The target was the manganese transport regulator: MNEKEQYLKTIYDLTSSGEETTTTKQVSENLNVSNASASEAVQKLEEDKLVCRVPYKGFTLSPPGKKLGKELREKNQKLEKLFRKAEVEDPEEEAERVENHISSEVVEKLLSKLD

The starting nanobody, numbered sequentially along its chain, was: QVQLVESGGALVQPGGSLRLSCAASGFAVRISRLRWYRQAPGKEREWVAGISSDGDSTKYEDSVKGRFTISRDDARNTVYLQMNSLKPEDTAVYYCAKRGRNPGFGGDLYWGQGTQVTVSS

Every structure and every judgment about binding here came from computation, not from experiment.

## Step 1: R99V

R99V replaced a charged arginine in the binder's CDR3 loop with a small hydrophobic residue. Arg99 had no assignable contacts, because the model could not place the starting design reliably. The variant was predicted to be about as likely to bind, so the starting sequence remained the working design. Its placement was also uncertain, leaving no structural explanation.

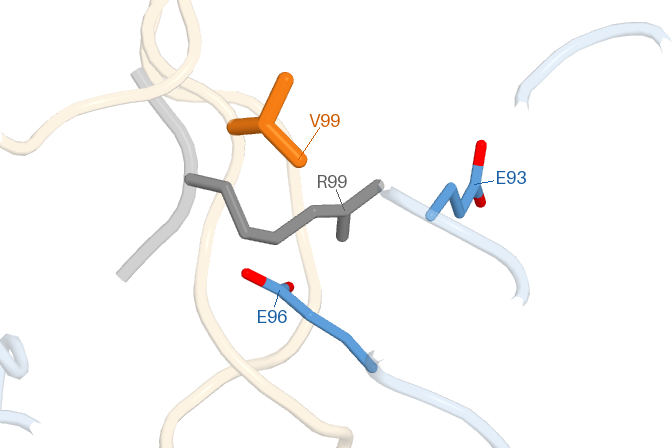
R99V near target Glu93 and Glu96, with the old side chain in gray, the new one in orange and target residues in blue. Here and below, any dashes link polar atoms that lie close in one sampled model; the text counts only contacts that most of the models share.

## Step 2: I31Y+F105L

I31Y put an aromatic ring into CDR1, while F105L took one out of CDR3. Neither old residue had known partners. The model rated the pair less likely to bind, and it was dropped. With still no dependable binding orientation, the cause could not be traced.

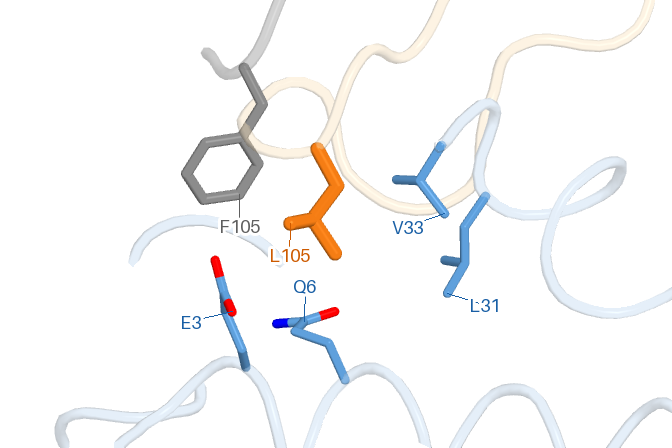
F105L with target Glu3, Gln6, Leu31 and Val33, the old binder overlaid on the new pose.

## Step 3: S57Y

S57Y enlarged a CDR2 serine whose contacts were likewise undefined. This variant was more likely to bind, by the model, and became the working design. A defined complex emerged, with Tyr57 resting against target Arg84 and Pro91. A broad ring can cover both a proline and the flat end of an arginine, which probably gave the binder a foothold that serine was too small to provide.

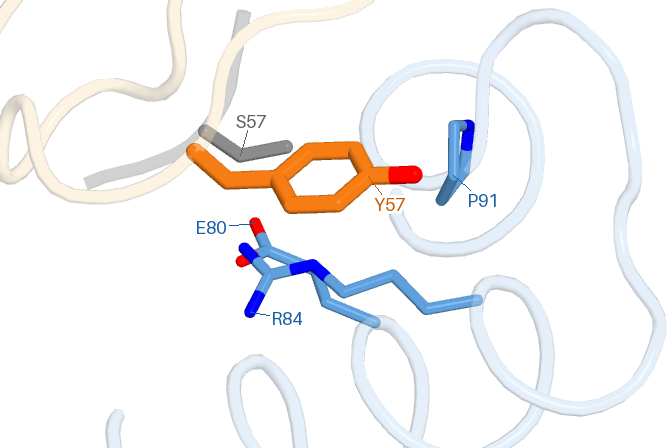
S57Y with target Glu80, Arg84 and Pro91.

## Step 4: R33K+R35N+Y57A

Before R33K+R35N+Y57A, binder Arg33 formed salt bridges with target Asp90, Glu92, Glu93 and Glu96. Binder Arg35 also paired with Asp90, and Tyr57 lay against target Arg84 and Pro91. Predicted binding became far less likely, and the variant was discarded. The model could no longer settle on a complex. Weakening the charge pairing while removing the ring plausibly undid neighboring anchors, though their separate shares were unknown.

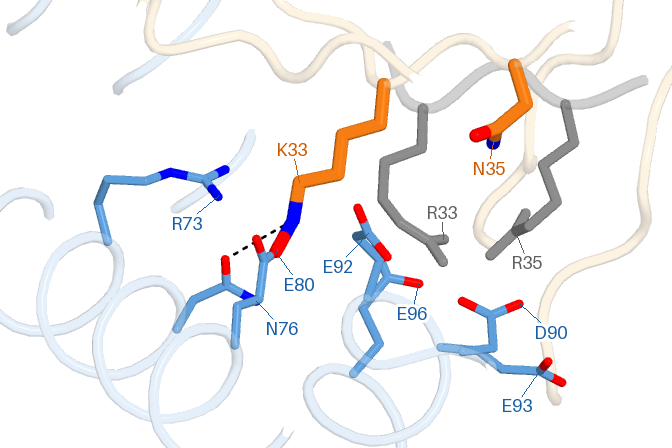
R33K+R35N with target residues including Asp90, Glu92, Glu93 and Glu96.

## Step 5: G107P

G107P exchanged a flexible CDR3 glycine, which had no lasting contact with the target, for rigid proline. The computed outlook was essentially unchanged, and the working design kept glycine. Pro107 only grazed target Asn32, suggesting that the loop tolerated the constraint but gained little from it.

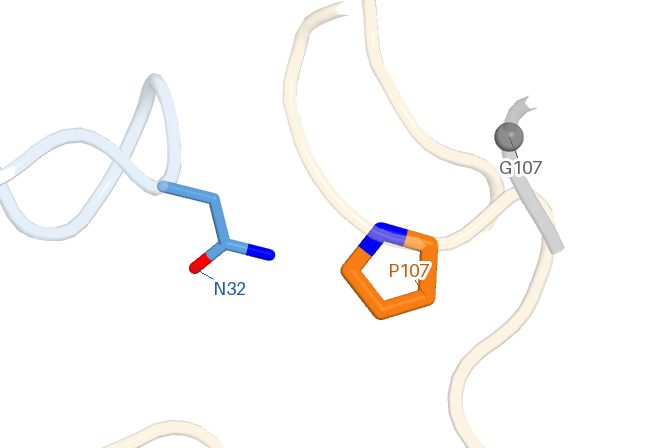
G107P with target Asn32, the old binder overlaid on the new pose.

## Step 6: A28T+K98R+G107P

This step combined G107P with A28T+K98R. Binder Ala28 had only brushed target Asn30, Lys98 had leaned on that residue and hydrogen-bonded to its backbone, and Gly107 had no regular partner. The model found the combination more likely to bind, and all three substitutions were carried forward.

Thr28 hydrogen-bonded to Asn30 through both backbone and side chain, Arg98 preserved the bond that lysine had made, and binder Ile31 settled against Asn30 too. Pro107 skimmed target Asn32. Tighter engagement of Asn30 may have outweighed two apparent costs: binder Tyr110 lost its packing against Asn32, and binder Arg101 approached the similarly charged target Lys9.

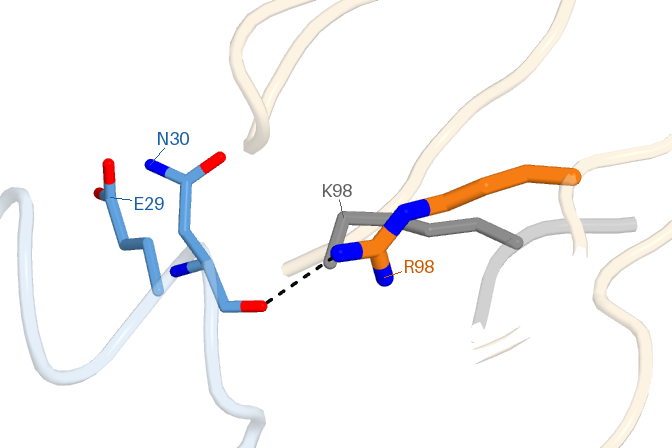
K98R with target Glu29 and Asn30.

## Step 7: D54N+R98G

D54N neutralized a CDR2 aspartate lying near the negative target Glu80, and R98G removed the side chain bonded to the backbone of target Asn30. The pair came out less likely to bind in the model and was set aside.

Neither new residue held a contact. Binder Gln1, Val2 and Tyr110 picked up target Glu29, but Arg30, Ile31 and Arg101 lost interactions with target Leu14, Asn30 and Thr10, respectively. That rearrangement may have cost more than any relief of repulsion returned.

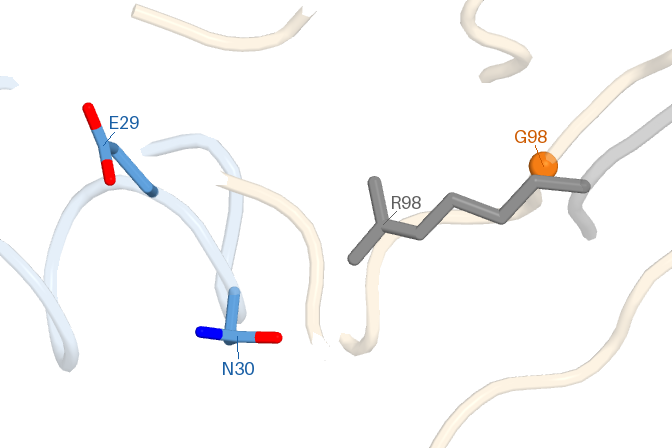
R98G with target Glu29 and Asn30.

## Step 8: G26F+P103V

G26F+P103V altered two lightly engaged residues: CDR1 Gly26, at the edge of target Glu29, and CDR3 Pro103, just reaching target Glu96 and Arg97. Binding was more likely, by the model, and this became the working design.

Phe26 lay against Glu29, while Val103 took over target Gln6 and Leu31 from binder Phe105. Binder Arg101 also moved clear of target Lys9. Valine's compact nonpolar side chain probably suited the surface around Leu31, although neither substitution was tested alone.

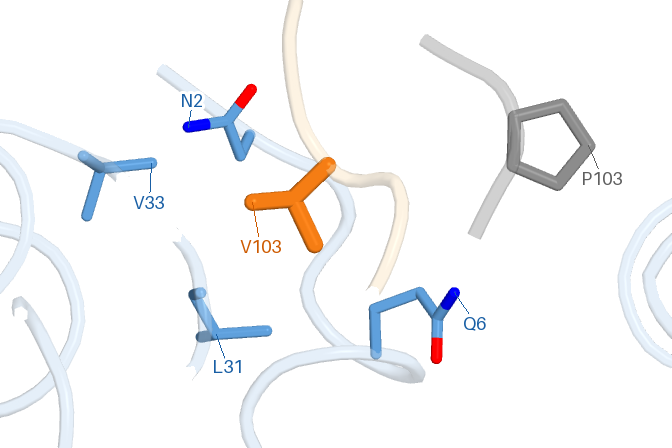
P103V with target Asn2, Gln6, Leu31 and Val33, the old binder overlaid on the new pose.

## Step 9: F26G+G104E

F26G withdrew the ring from target Glu29, and G104E added an acid at a CDR3 position with no persistent contact. The modelled chance of binding fell, so neither was kept. Gly26 hardly reached Glu29. Glu104 met target Asn2 and hydrogen-bonded to it, and other contacts appeared, but binder Val103 left target Gln6 and Leu31. The new interactions were apparently a poor trade for that packing.

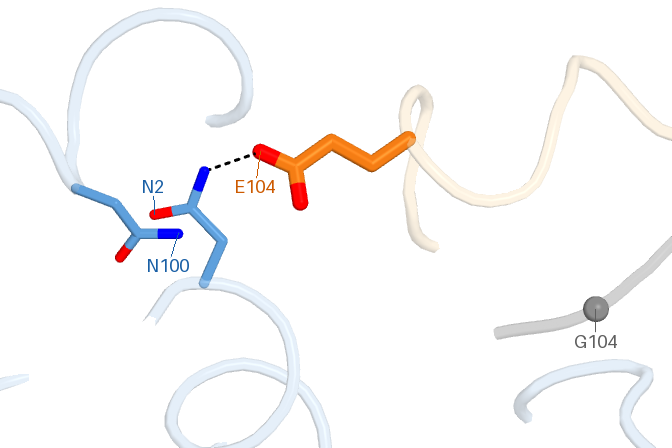
G104E with target Asn2 and Asn100, the old binder overlaid on the new pose.

## Step 10: G100F

G100F placed a bulky ring in CDR3 where glycine had made only faint contact with target Glu96. The variant was less likely to bind, according to the model, and was dropped. Phe100 pressed against target Asn32, while hydrogen bonds from binder Tyr110 to Asn32 and from binder Thr28 to target Asn30 disappeared. The ring may have disturbed the polar contacts along this stretch.

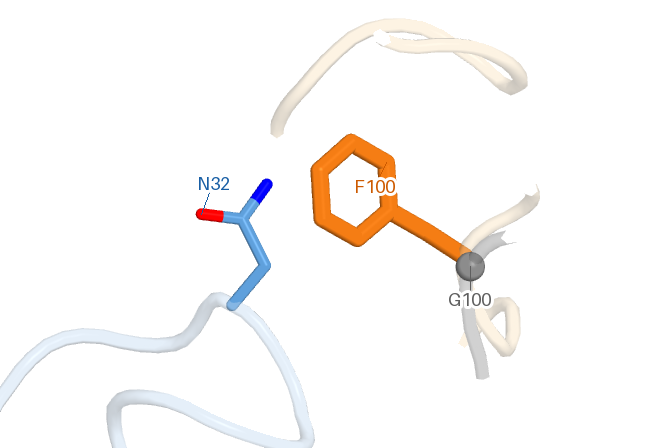
G100F with target Asn32.

## Step 11: R99K+N102K

R99K+N102K introduced two lysines into CDR3. Arg99 had formed salt bridges with target Asp90 and Glu93, and the backbone of Asn102 had bonded to target Gln6. The model judged the result more likely to bind, and both entered the working design. The lysines made the same interactions as their predecessors, so these contacts did not explain the gain.

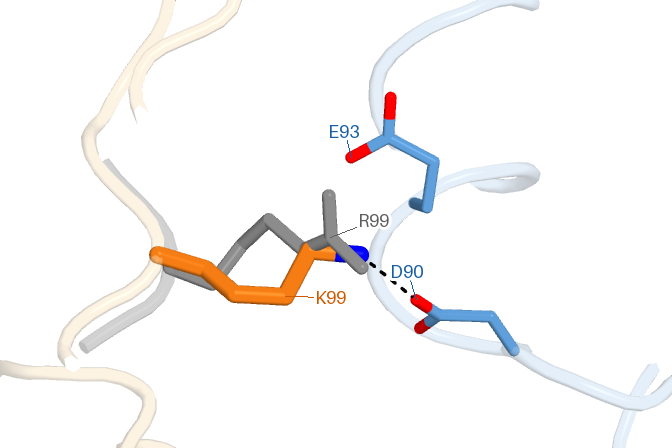
R99K with target Asp90 and Glu93.

## Step 12: V103K+Y110T

V103K+Y110T changed two more CDR3 residues. Val103 by now nestled among target Glu3, Gln6, Tyr7, Leu31 and Val33, while Tyr110 both covered and hydrogen-bonded to target Asn32. The variant was far less likely to bind, by the model, and was rejected.

Neither Lys103 nor Thr110 stayed in contact, and the links from binder Lys102 to Gln6 and from binder Arg33 to target Glu93 also broke. A charged lysine was probably ill suited to the partly nonpolar patch, and threonine too short to stand in for tyrosine.

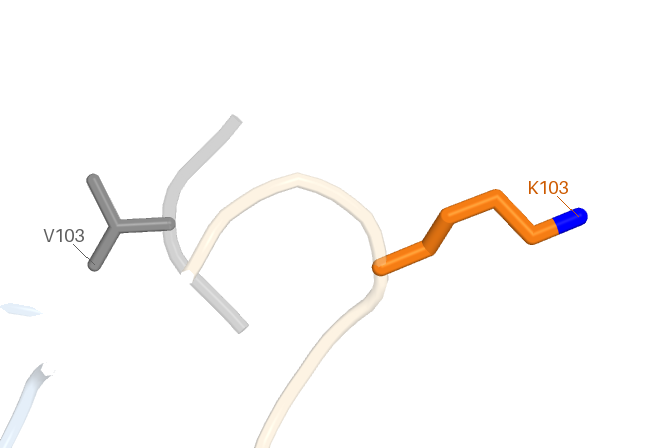
V103K, the old binder overlaid on the new pose, with no target residue near enough to draw.

## Step 13: I31N+S32T

I31N+S32T altered adjacent CDR1 residues. Ile31 had sat against target Asp13, Leu14 and Asn30, whereas Ser32 had only glanced off Asn30. The predicted likelihood of binding dropped sharply, and the working design stood. No reliable complex remained to inspect. Loss of hydrophobic contact with Leu14 was a reasonable suspect, but an effect of Thr32 could not be excluded.

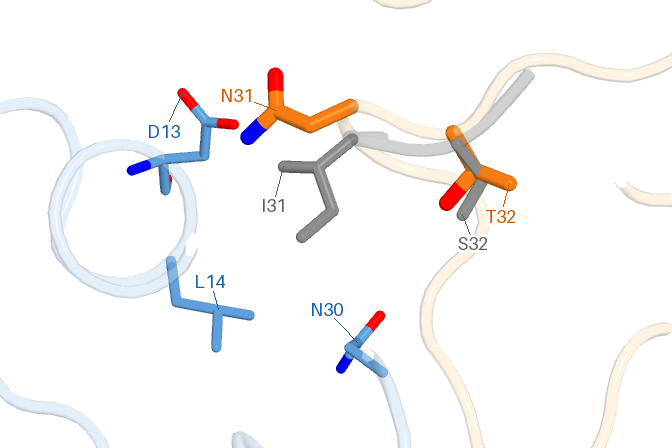
I31N+S32T with target Asp13, Leu14 and Asn30, the variant overlaid on the earlier design's pose.

## Step 14: F26R+I31H+Y57D

F26R+I31H+Y57D put polar or charged side chains at three binder positions. Phe26 had contacted target Glu29, Ile31 the patch of Asp13, Leu14 and Asn30, and Tyr57 target Arg84. The model made this variant far less likely to bind, and it was abandoned. Its orientation was unresolved. Although Arg26 and Asp57 offered charges opposite to those of the former partners, this apparently could not make up for the combined loss of packing.

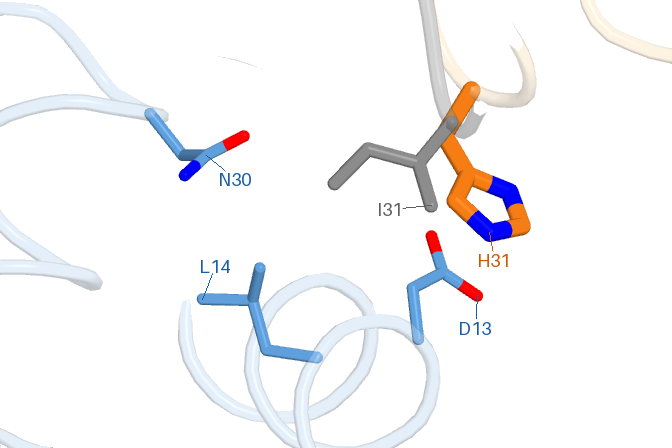
I31H with target Asp13, Leu14 and Asn30.

## Step 15: F26G+S53G

F26G+S53G removed the ring beside target Glu29 and a CDR2 hydroxyl bonded to target Glu92. Predicted binding stayed about level, and the working design was retained. Gly26 kept a marginal touch on Glu29 and Gly53 preserved a backbone bond to Glu92, while binder Arg33 lost its bridge to target Glu93. Neither removed side chain seemed essential here.

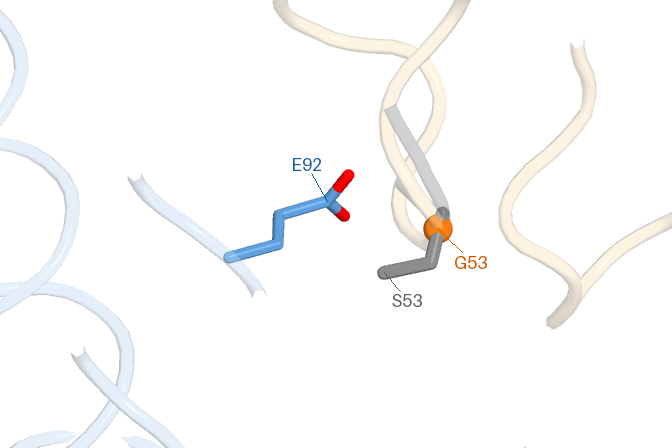
S53G with target Glu92.

## Step 16: K102G

K102G stripped the side chain from a binder residue that held target Gln6 through its backbone. The model saw little difference, and lysine stayed. The backbone of Gly102 bonded to target Glu96 instead. Binder Val103 released target Glu3, Gln6 and Leu31, while Phe105 moved onto Gln6, Tyr7 and Leu31. One hydrophobic residue of the loop seemed able to cover for another.

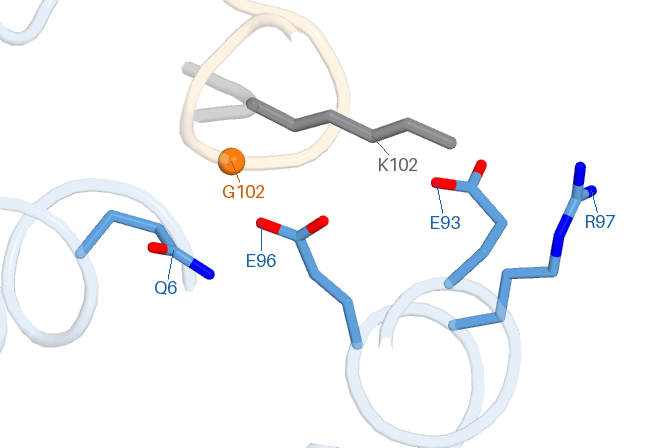
K102G with target Gln6, Glu93, Glu96 and Arg97.

## Step 17: F26G+Y57E+K102G

F26G+Y57E+K102G replaced the binder residues contacting target Glu29, Arg84 and Gln6, respectively. Together they left the design less likely to bind, by the model, and none was adopted.

Glu57 lay against Arg84 and formed a salt bridge with it, but Gly26 scarcely met Glu29 and Gly102 had no stable partner. Binder Thr28 and Arg30 lost hydrogen bonds to target Asn30 and Leu14, and Lys99 lost its bridge to target Asp90. The glycines, each tolerated in another setting, may have loosened the interface when combined with removal of the tyrosine.

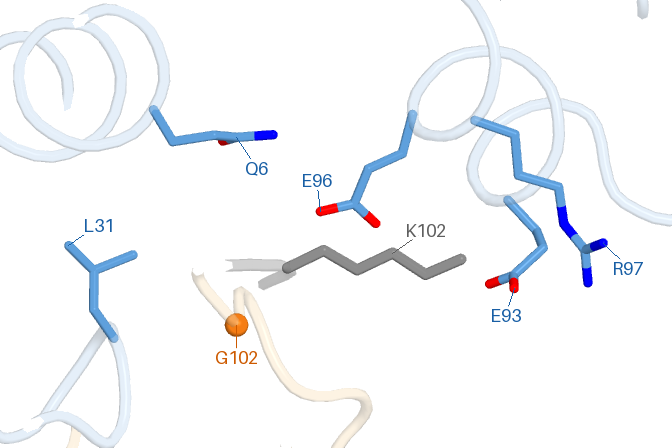
K102G with target Gln6, Leu31, Glu93, Glu96 and Arg97.

## Step 18: G100F

G100F was tried on the current working design, in which Gly100 had no consistent contact. This time the modelled likelihood of binding hardly moved, and glycine was kept. Phe100 again met target Asn32. Binder Arg98 gained a bond to the backbone of target Glu29, while Phe26, Thr28 and Arg33 lost interactions with target Glu29, Asn30 and Glu93. In both backgrounds, the ring seemed to gain its contact at the expense of others.

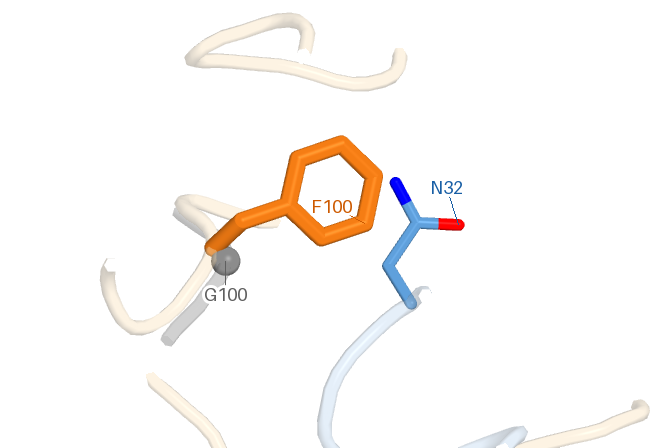
G100F beside target Asn32.

## Step 19: K99V

K99V removed the binder lysine that paired with target Asp90 and Glu93. By the model, the variant was more likely to bind, and it became the working design.

Val99 made no sustained contact, and binder Ser53 lost a hydrogen bond to target Glu92, so the contacts did not account for the improvement. Valine may have favored the local backbone shape or eased the crowding of positive charges near binder Arg33 and Arg35. It had made no clear difference in step 1, so any such benefit presumably depended on the rest of the interface.

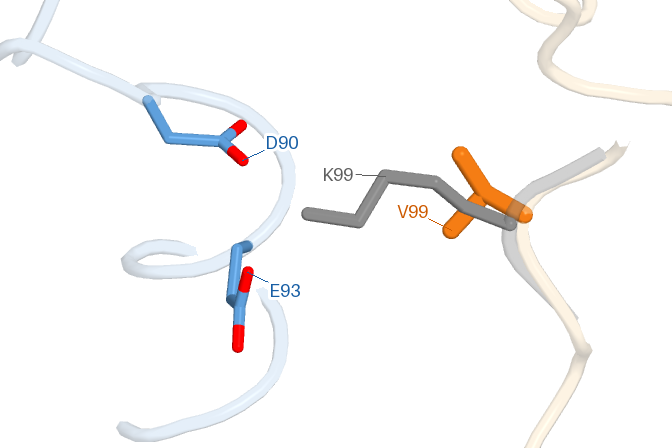
K99V with target Asp90 and Glu93.

## The resulting design

The best design came from step 19 and carried G26F+A28T+S57Y+K98R+R99V+N102K+P103V+G107P. It was predicted to be far more likely to bind than the starting nanobody, with a confidently modelled interface.

Its sequence was: QVQLVESGGALVQPGGSLRLSCAASFFTVRISRLRWYRQAPGKEREWVAGISSDGDYTKYEDSVKGRFTISRDDARNTVYLQMNSLKPEDTAVYYCARVGRKVGFGPDLYWGQGTQVTVSS

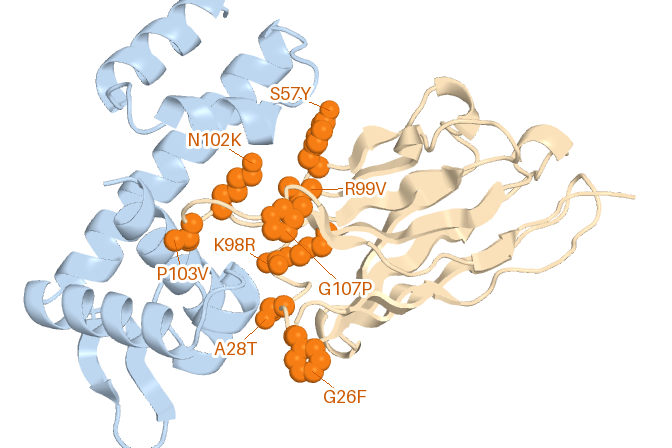
The whole final complex, with the target in pale blue, the binder in pale orange and side chains that differ from the start as orange spheres.

## What the predictions favored

The predictions favored well-placed packing residues in all three binder loops: an aromatic side chain at 57 against target Arg84, an aliphatic one at 31 against target Leu14 and Asn30, and a compact hydrophobic one at 103 against target Gln6, Tyr7 and Leu31. Of these, only Tyr57 was supported by a single substitution.

Around them, the preferred design placed Arg33 and Arg35 at the target's acidic patch around Asp90 and Glu92. Hydrogen-bonding side chains at Thr28, Arg98 and Tyr110 held target Asn30 and Asn32. Binder Arg30 and Arg101 engaged the target helix bearing Thr10, Asp13 and Leu14, though neither was varied. Binder position 99 ultimately did better with valine than with lysine, while the side chains at 26, 53 and 102 appeared less critical.

The model disfavored combinations that put polar or charged residues at 31 or 103, removed the ring at 57 or 110, or cut away Arg98. Phenylalanine at 100 brought no benefit. An added hydrogen bond or salt bridge did not improve predicted binding when it came with the loss of several established contacts.